# Minibinder variants against an SMI1/KNR4 family protein

The target is an SMI1/KNR4 family protein from Actinomycetes: MMIHLPEGSWWDWDVVEWNAGRLCLGAGHDLSYAHHLELVLTDPVWVSCPAAFQDPVFRDPAPDEVRLLADQLGETPPVVLAFDADAGGARPAACLIAAGRLDILQGAVYRYWRELAAGERLAPGVRPPSA

The starting minibinder has 77 residues: GKEEQEQKNFTIALARAKRIMTKVIRKYKREGNRAKALAELLKQMSIFEKKANPKNEEMKKLFKDTKQELLELVESD

Folding the sequences together gives this model.
């Protein structure tokens, strides 16, 4: 599916969390301290993307990508997210993620411990420093 | 304590930024656009400069060294 991101600078992306029920892609313009956009894919059943990437271009899945999912999964999942992204190679990486639902969340999410202002969150697994 | 954790966070964050900026710089150089590589580098380094504790000489040195290394990467053939 082609998605439309909220207004903002969302050039740096990575996989923040992946487990059986949830895949979270984080995005922002601050390379180190936080991300400010999340794509949350619920019940991911197919994941093909680099762990980190830049400048994704979201698009509709190609016919051969739709066929791949139908052939491999026995059905086409409700959400099929397709994009091309720069992972540092000579050519963009073709990426494909299929899942039960997609949510787009905005807000600061810090990748290491800090005291939070209202509306800010910590990334999964971030804990206060040992006393 | 707090200062030690601040320095650790900065060091980890700067190392990640260096890894990503190395890829980004190489991409723009392959595209023949050193000017864009430099512009993005300076933007990201400004962010880190604002986060460095001005009284922490180790953080200042790490930032300066990292910035210089990435600038040299932009300028290299």
């Amino acid at each position: 599916m082609m998605i439309h991101l909220p207004e903002g600078s969302w050039w740096d992306w990575d996989v923040v969390e992946w487990n059986a029920g949830r895949l979270c892609l984080g995005a922002g313009h601050d390379l180190s301290y936080a991300h400010h956009l999340e794509l949350v894919l619920t019940d991911p059943v197919w994941v093909s993307c680099p762990a980190a990437f830049q400048d994704p271009v979201f698009r509709d899945p190609a016919p051969d990508e739709v066929r791949l999912l139908a052939d491999q999964l026995g059905e086409t999942p409700p959400v099929v997210l397709a994009f091309d992204a720069d992972a540092g190679g000579a050519r963009p990486a073709a990426c494909l993620i299929a899942a039960g639902r997609l949510d787009i969340l905005q807000g600061a999410v810090y990748r290491y411990w800090r005291e939070l202002a209202a509306g800010e969150r910590l990334a999964p697994g971030v804990r206060p420093p040992s006393a | 304590g707090k200062e030690e954790q601040e320095q650790k966070n900065f060091t980890i964050a700067l190392a990640r930024a260096k890894r990503i900026m190395t890829k980004v710089i190489r991409k723009y150089k392959r595209e023949g656009n050193r000017a864009k590589a430099l512009a993005e580098l300076l933007k990201q380094m400004s962010i880190f400069e604002k986060k460095a504790n001005p009284k922490n000489e180790e953080m200042k040195k790490l930032f300066k060294d990292t910035k210089q290394e990435l600038l040299e990467l932009v300028e290299s053939d």

Every structure and every effect on binding described here comes from computed models of the complex, not from measurement.

Does changing the binder's Gln5 to Met and Lys27 to Met compromise binding relative to the starting design? Yes, it is predicted to. Both mutations replace polar side chains on helix 1 with hydrophobic ones. Neither design settles into a reliable position on the target, so no contact explains the decline. The starting design remains the parent sequence, the best design so far and the one from which the next variant is made.

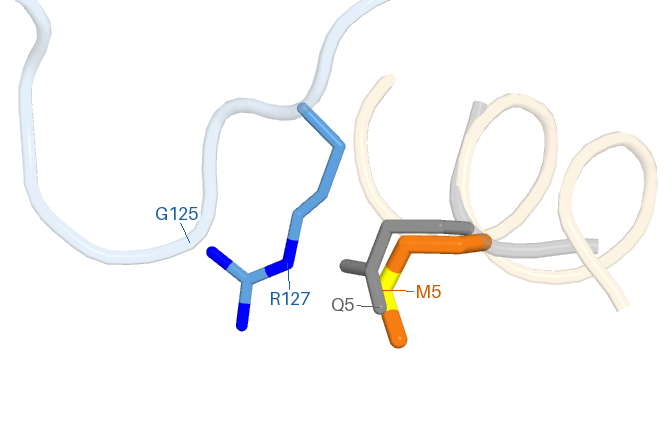
Gln5 to Met is shown with target Gly125 and Arg127, the old binder laid onto the new pose, with the old side chain gray, the new one orange and target residues blue. In every panel, a dashed line is a polar contact in that particular model; a bond that most other predictions lack is treated as absent in the text.

Would Arg30 to Leu improve, impair or maintain binding? It is predicted to maintain it. Helix 1 trades a positive charge for a branched hydrocarbon, and the binder's placement is uncertain both before and after. The parent sequence keeps Arg30.

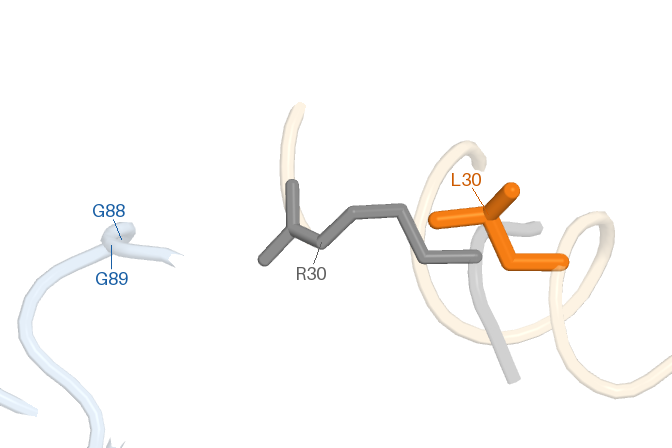
Arg30 to Leu is shown with target Gly88 and Gly89.

Is Ala13 to Tyr together with Lys27 to Tyr a neutral change for binding? No, the models make it detrimental. Two large aromatic rings join helix 1, one in place of a mere methyl group. There is still no dependable binding geometry to show whether either ring gets in the way, and both mutations are dropped.

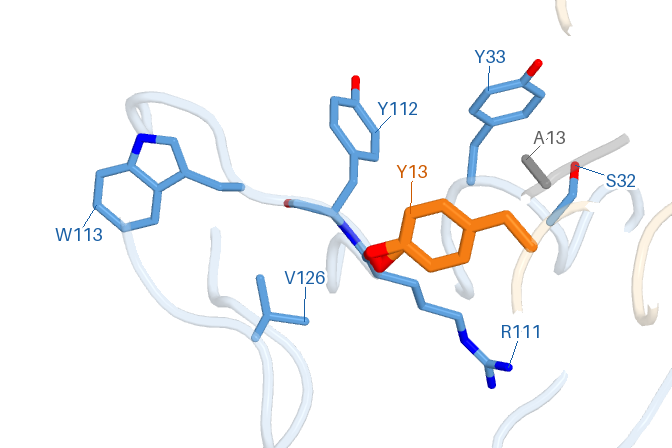
Ala13 to Tyr is shown with target Ser32, Tyr33, Arg111, Tyr112, Trp113 and Val126.

In which direction do Ala13 to Thr, Phe48 to Leu and Lys51 to Val shift affinity? Predicted affinity goes down. Helix 1 gains a branched side chain, while helix 2 loses an aromatic ring and a positive charge. With the docking still unresolved, the loss cannot be traced to one mutation, and the parent sequence stays as it is.

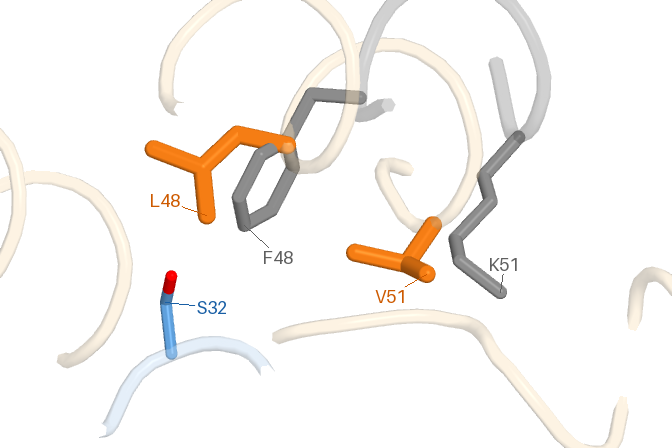
Phe48 to Leu and Lys51 to Val are shown with target Ser32, the old binder laid onto the new pose.

How would Ile20 to Val and Lys23 to Asn change the interaction with the target? They are predicted to strengthen it. The binder now takes up a well-defined position. On helix 1, Val20 rests against target Trp11, Leu31 and Gln54, and Asn23 lies against target Gly88 in a loop.

Valine is one carbon smaller than isoleucine and may fit this largely hydrophobic patch more comfortably, but the variant does not separate the two mutations. Both enter the parent sequence.

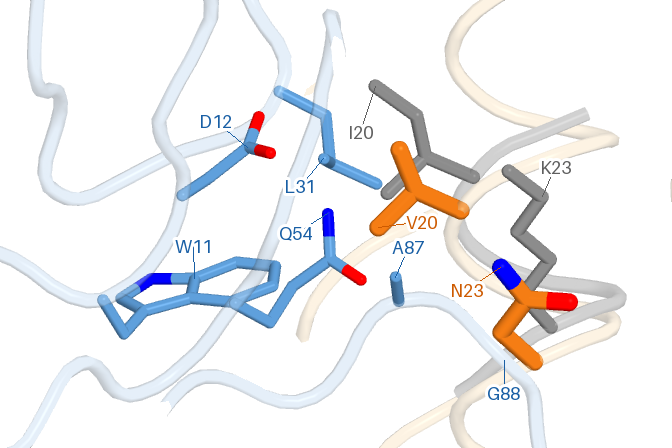
Ile20 to Val and Lys23 to Asn are shown with target Trp11, Asp12, Leu31, Gln54, Ala87 and Gly88.

Does Ile12 to Tyr compromise binding relative to the parent sequence? No, predicted binding is about the same. Ile12 on helix 1 leans on target Tyr33, whereas the new tyrosine only grazes target Tyr112. Elsewhere, binder Lys51 gains contact with target Tyr33 and loses its salt bridge to target Asp30. These exchanges may roughly cancel, and the mutation is not kept.

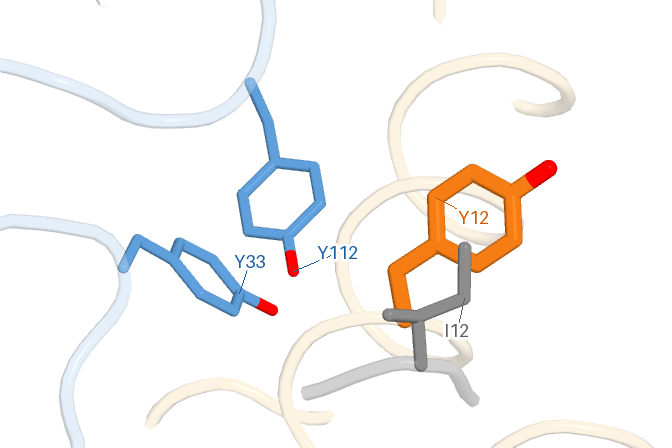
Ile12 to Tyr is shown with target Tyr33 and Tyr112.

Are Ala17 to Val and Ala35 to Glu likely to improve, impair or maintain binding? They are expected to impair it. Ala17 on helix 1 sits against target Leu31, while Ala35 on helix 2 has no lasting contact with the target. Once both are changed, the binder can no longer be placed with confidence. Crowding of target Leu31 by the branched valine is plausible, though the added charge could also matter. Neither mutation is kept.

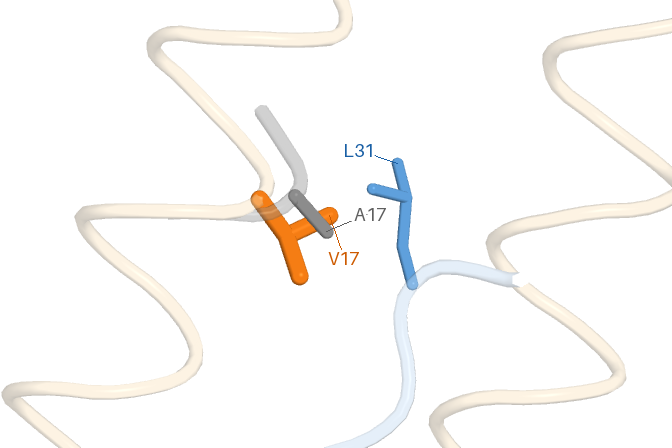
Ala17 to Val is shown with target Leu31.

Is Ile12 to Ala neutral as far as binding goes? No, it brings a large predicted benefit. Ile12 touches target Tyr33, and the alanine makes no consistent target contact in this variant, so a new contact does not explain the gain. Since isoleucine and tyrosine fare alike and alanine does far better, bulk here may hinder helix 1 from settling against the target's loops. Alanine also favors helix formation. Ala12 joins the parent sequence.

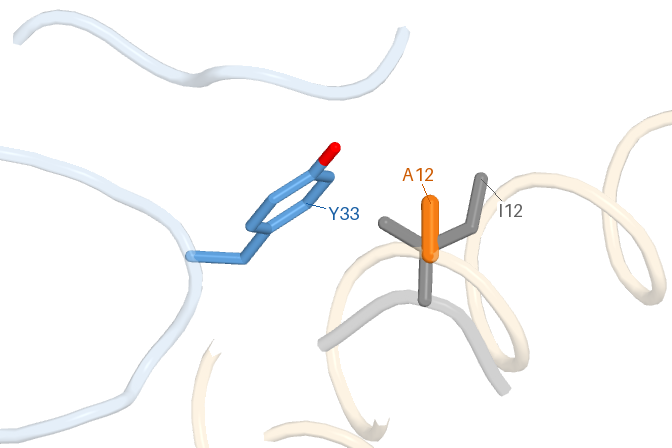
Ile12 to Ala is shown with target Tyr33.

Which way does Ala17 to Leu move affinity for the target? Computed affinity falls sharply. The alanine's methyl group meets target Leu31, but with leucine the models find no trustworthy arrangement of the complex. This single mutation, consistent with the earlier variant carrying Val17, suggests that there is room for only a small side chain, even though the neighbor is hydrophobic. Ala17 stays.

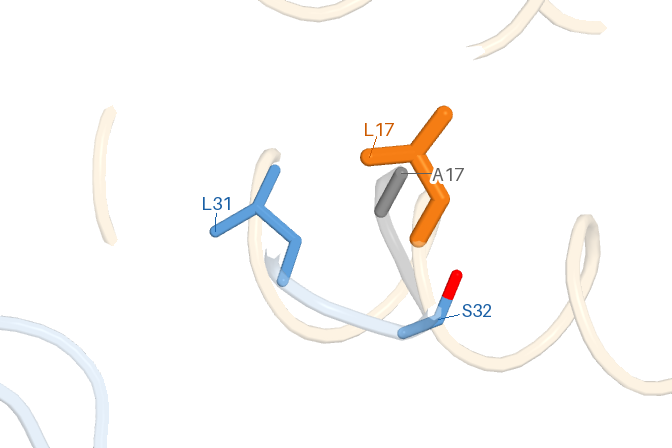
Ala17 to Leu is shown with target Leu31 and Ser32.

What would Asn9 to Asp do to the interaction? It would strengthen it, according to the prediction. Either residue at this helix 1 position lies against target Tyr112, and elsewhere binder Phe48 loses its contact with target Leu31. The mutation adds a negative charge with little change in shape, but the contacts offer no clear reason for the gain. Asp9 is carried forward.

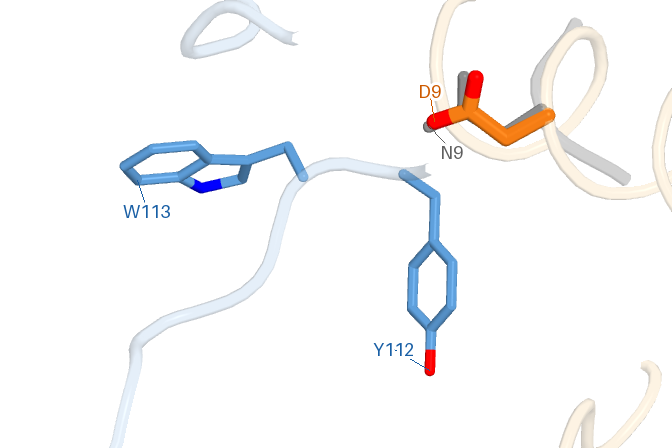
Asn9 to Asp is shown with target Tyr112 and Trp113.

Does Asn23 to Arg compromise binding compared with the parent sequence? Yes, modelled binding is weaker. Asn23 touches target Gly88, and the longer arginine reaches target Ala87 as well, but gains no hydrogen bond or salt bridge. Meanwhile, binder Val20 loses contact with target Gln54. In this setting, a charged group without a polar partner may cost more than the extra contact returns. The parent sequence keeps Asn23.

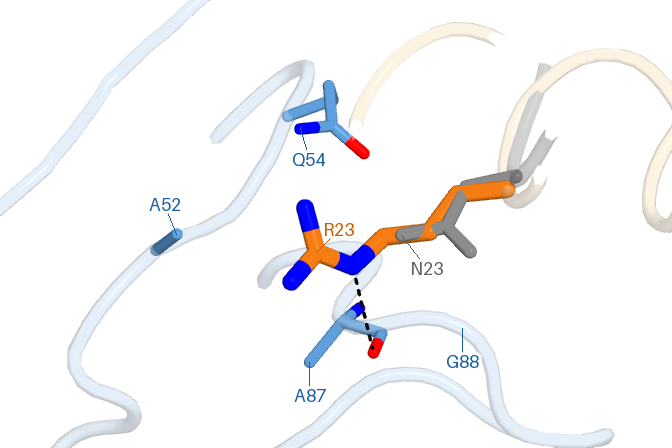
Asn23 to Arg is shown with target Ala52, Gln54, Ala87 and Gly88.

Would Asp9 to Asn, Asn23 to Arg and Glu40 to Arg together improve, impair or maintain binding? They are predicted to improve it. Asn9 keeps the contact with target Tyr112 and adds a hydrogen bond to the backbone of target Trp113. Arg23 again spans target Ala87 and Gly88, and this time also forms a hydrogen bond with target Gln54. On helix 2, where Glu40 has no stable contact, Arg40 lies against target Trp11 and forms a salt bridge with target Asp55. Arginine suits such a site because its flat, positive end can pair with both aromatic rings and carboxylates.

Other contacts along helix 1 shift too. Binder Ala12 moves from target Tyr33 to Tyr112, and binder Ala13 gains target Ser32 and Tyr112. Binder Arg16 and Val20 lose touch with target Tyr33 and Gln54, respectively.

Taken singly, Asn9 and Arg23 each fare worse than the residues they replace here, which suggests that their value depends on the surrounding sequence. Arg40 is not tested alone, so the gain belongs to the combination. All three enter the parent sequence.

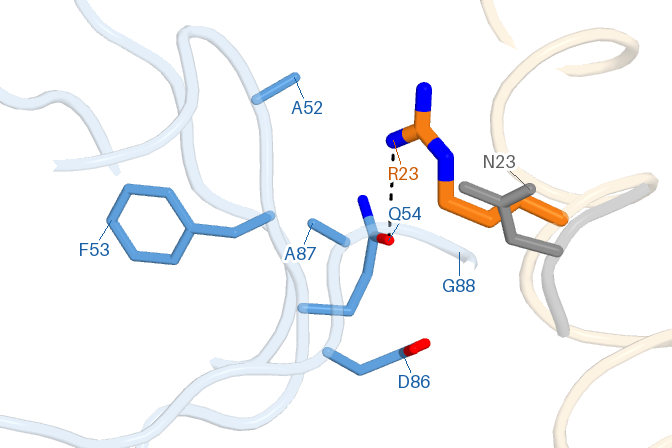
Asn23 to Arg is shown with target Ala52, Phe53, Gln54, Asp86, Ala87 and Gly88.

Is Arg30 to His a neutral change for binding? Yes, it is about neutral in the models. Arg30 on helix 1 donates a hydrogen bond to the backbone of target Gly89, while the shorter histidine makes no persistent contact. That bond therefore seems to add little, perhaps because water can readily replace it. The parent sequence retains Arg30.

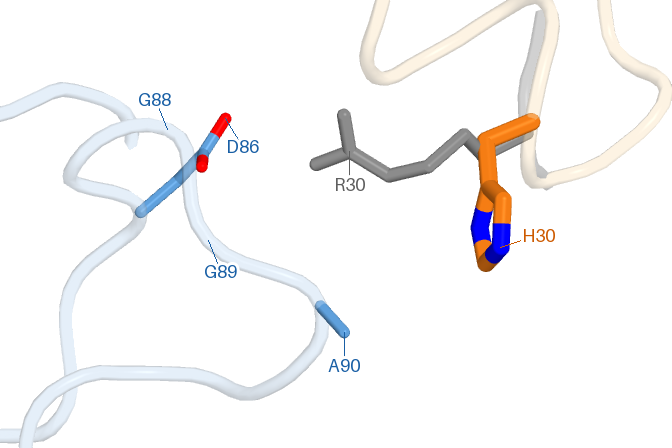
Arg30 to His is shown with target Asp86, Gly88, Gly89 and Ala90.

In which direction do Arg40 to Asp, Phe48 to Pro and Lys51 to Glu shift affinity? Predicted affinity drops steeply. All three positions are on helix 2. In the parent sequence, Arg40 engages target Trp11 and Asp55, Phe48 covers target Leu31 and Ser32, and Lys51 lies along target Ser32 and Tyr33. The variant has no reliable docked position.

Asp40 could repel target Asp55, proline removes an aromatic surface and tends to break helices, and Glu51 adds negative charge near the loop carrying target Asp30. Any of these might contribute, and none of the mutations is kept.

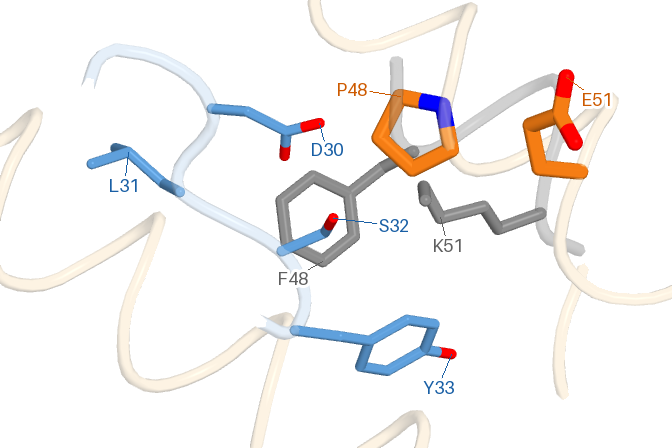
Lys51 to Glu and Phe48 to Pro are shown with target Asp30, Leu31, Ser32 and Tyr33, the variant laid onto the earlier design's pose.

How would Arg16 to Trp, Arg40 to Val and Gln44 to Tyr change the interaction? They are expected to weaken it greatly. Arg16 on helix 1 forms salt bridges with target Asp12 and Asp14, while resting against the like-charged target Arg111. On helix 2, Arg40 meets target Trp11 and Asp55, and Gln44 touches target Leu31 and hydrogen bonds to the backbone of target His29 and Leu31.

With the replacements, the binder's position becomes uncertain. Tryptophan and valine cannot form salt bridges, and tyrosine is a bulky substitute for glutamine's amide. Lost polar pairing is thus a likely cause, though the share of each mutation is unknown. The parent sequence is unchanged.

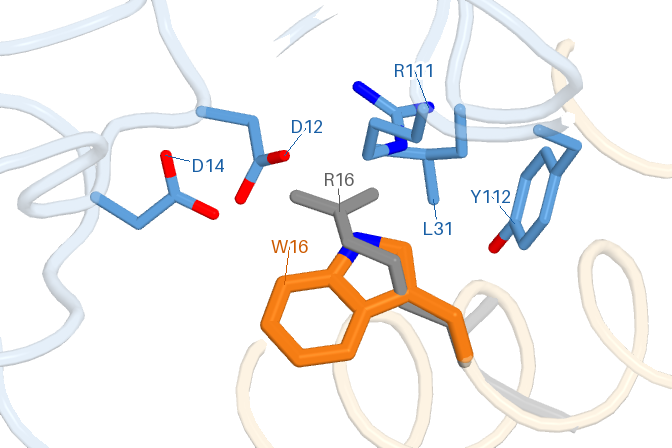
Arg16 to Trp is shown with target Asp12, Asp14, Leu31, Arg111 and Tyr112, the variant laid onto the earlier design's pose.

Does Arg23 to Lys compromise binding relative to the parent sequence? No, the two are predicted to bind about equally well. Lysine keeps the positive charge and the contact with target Gly88, but gives up the contact with target Ala87 and the hydrogen bond to target Gln54. Those two interactions appear dispensable here. With no clear gain, Arg23 stays.

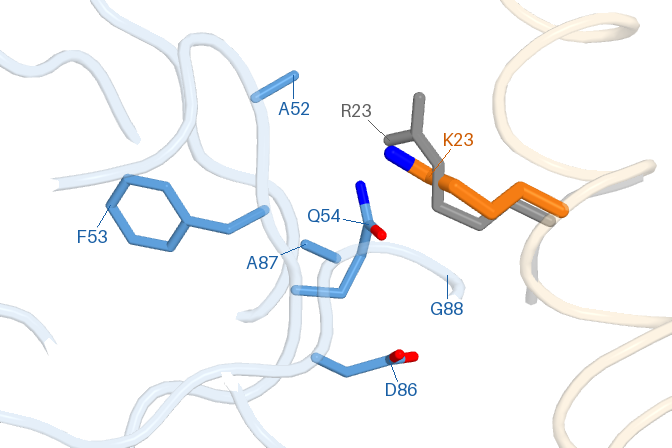
Arg23 to Lys is shown with target Ala52, Phe53, Gln54, Asp86, Ala87 and Gly88.

The best design overall differs from the start by Ile12 to Ala, Ile20 to Val, Lys23 to Arg and Glu40 to Arg. It has a confidently modelled interface and is predicted to bind far better than the starting design. Its sequence is: GKEEQEQKNFTAALARAKRVMTRVIRKYKREGNRAKALARLLKQMSIFEKKANPKNEEMKKLFKDTKQELLELVESD

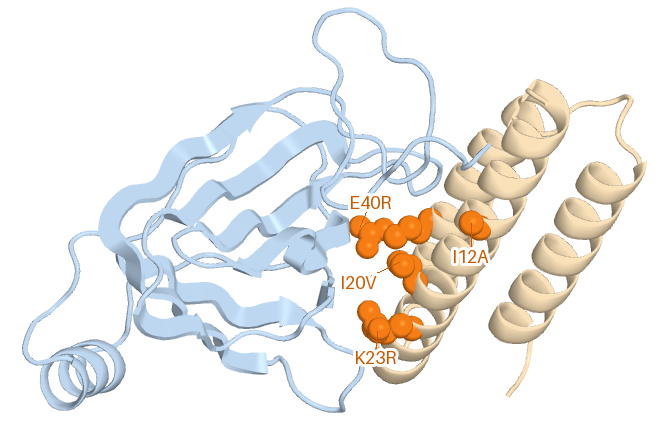
The whole final complex is shown with the target pale blue, the binder pale orange and the side chains that differ from the start as orange spheres.

What does this target want from a binder? The predictions favor two helices fitted closely around target Leu31, with hydrophobic contact from binder Ala17, Val20, Met21 and Phe48. Small side chains on helix 1 have the clearest support, since alanine does far better than isoleucine at position 12 and than leucine at position 17. Binder Ala13 also nestles against target Ser32, Tyr33 and Tyr112, although larger residues there are tested only alongside other mutations.

Around this center, the favored design meets the target's acidic residues with positive charge. Binder Arg16 pairs with target Asp12 and Asp14, and binder Lys27 and Arg40 pair with target Asp55. The amide of binder Gln44 bonds to the backbone of the target's Leu31 loop. Support for these positions comes from modelled contacts and combined mutations. There is more freedom at binder position 30, which accepts histidine, and position 23, where lysine matches arginine in the final setting. The preferred residues at positions 9 and 23 may depend on the rest of the sequence.

The predictions argue against bulk at binder positions 12 and 17. They also disfavor combinations that strip away the arginines at 16 and 40, or that put proline and acidic side chains on the binding face of helix 2.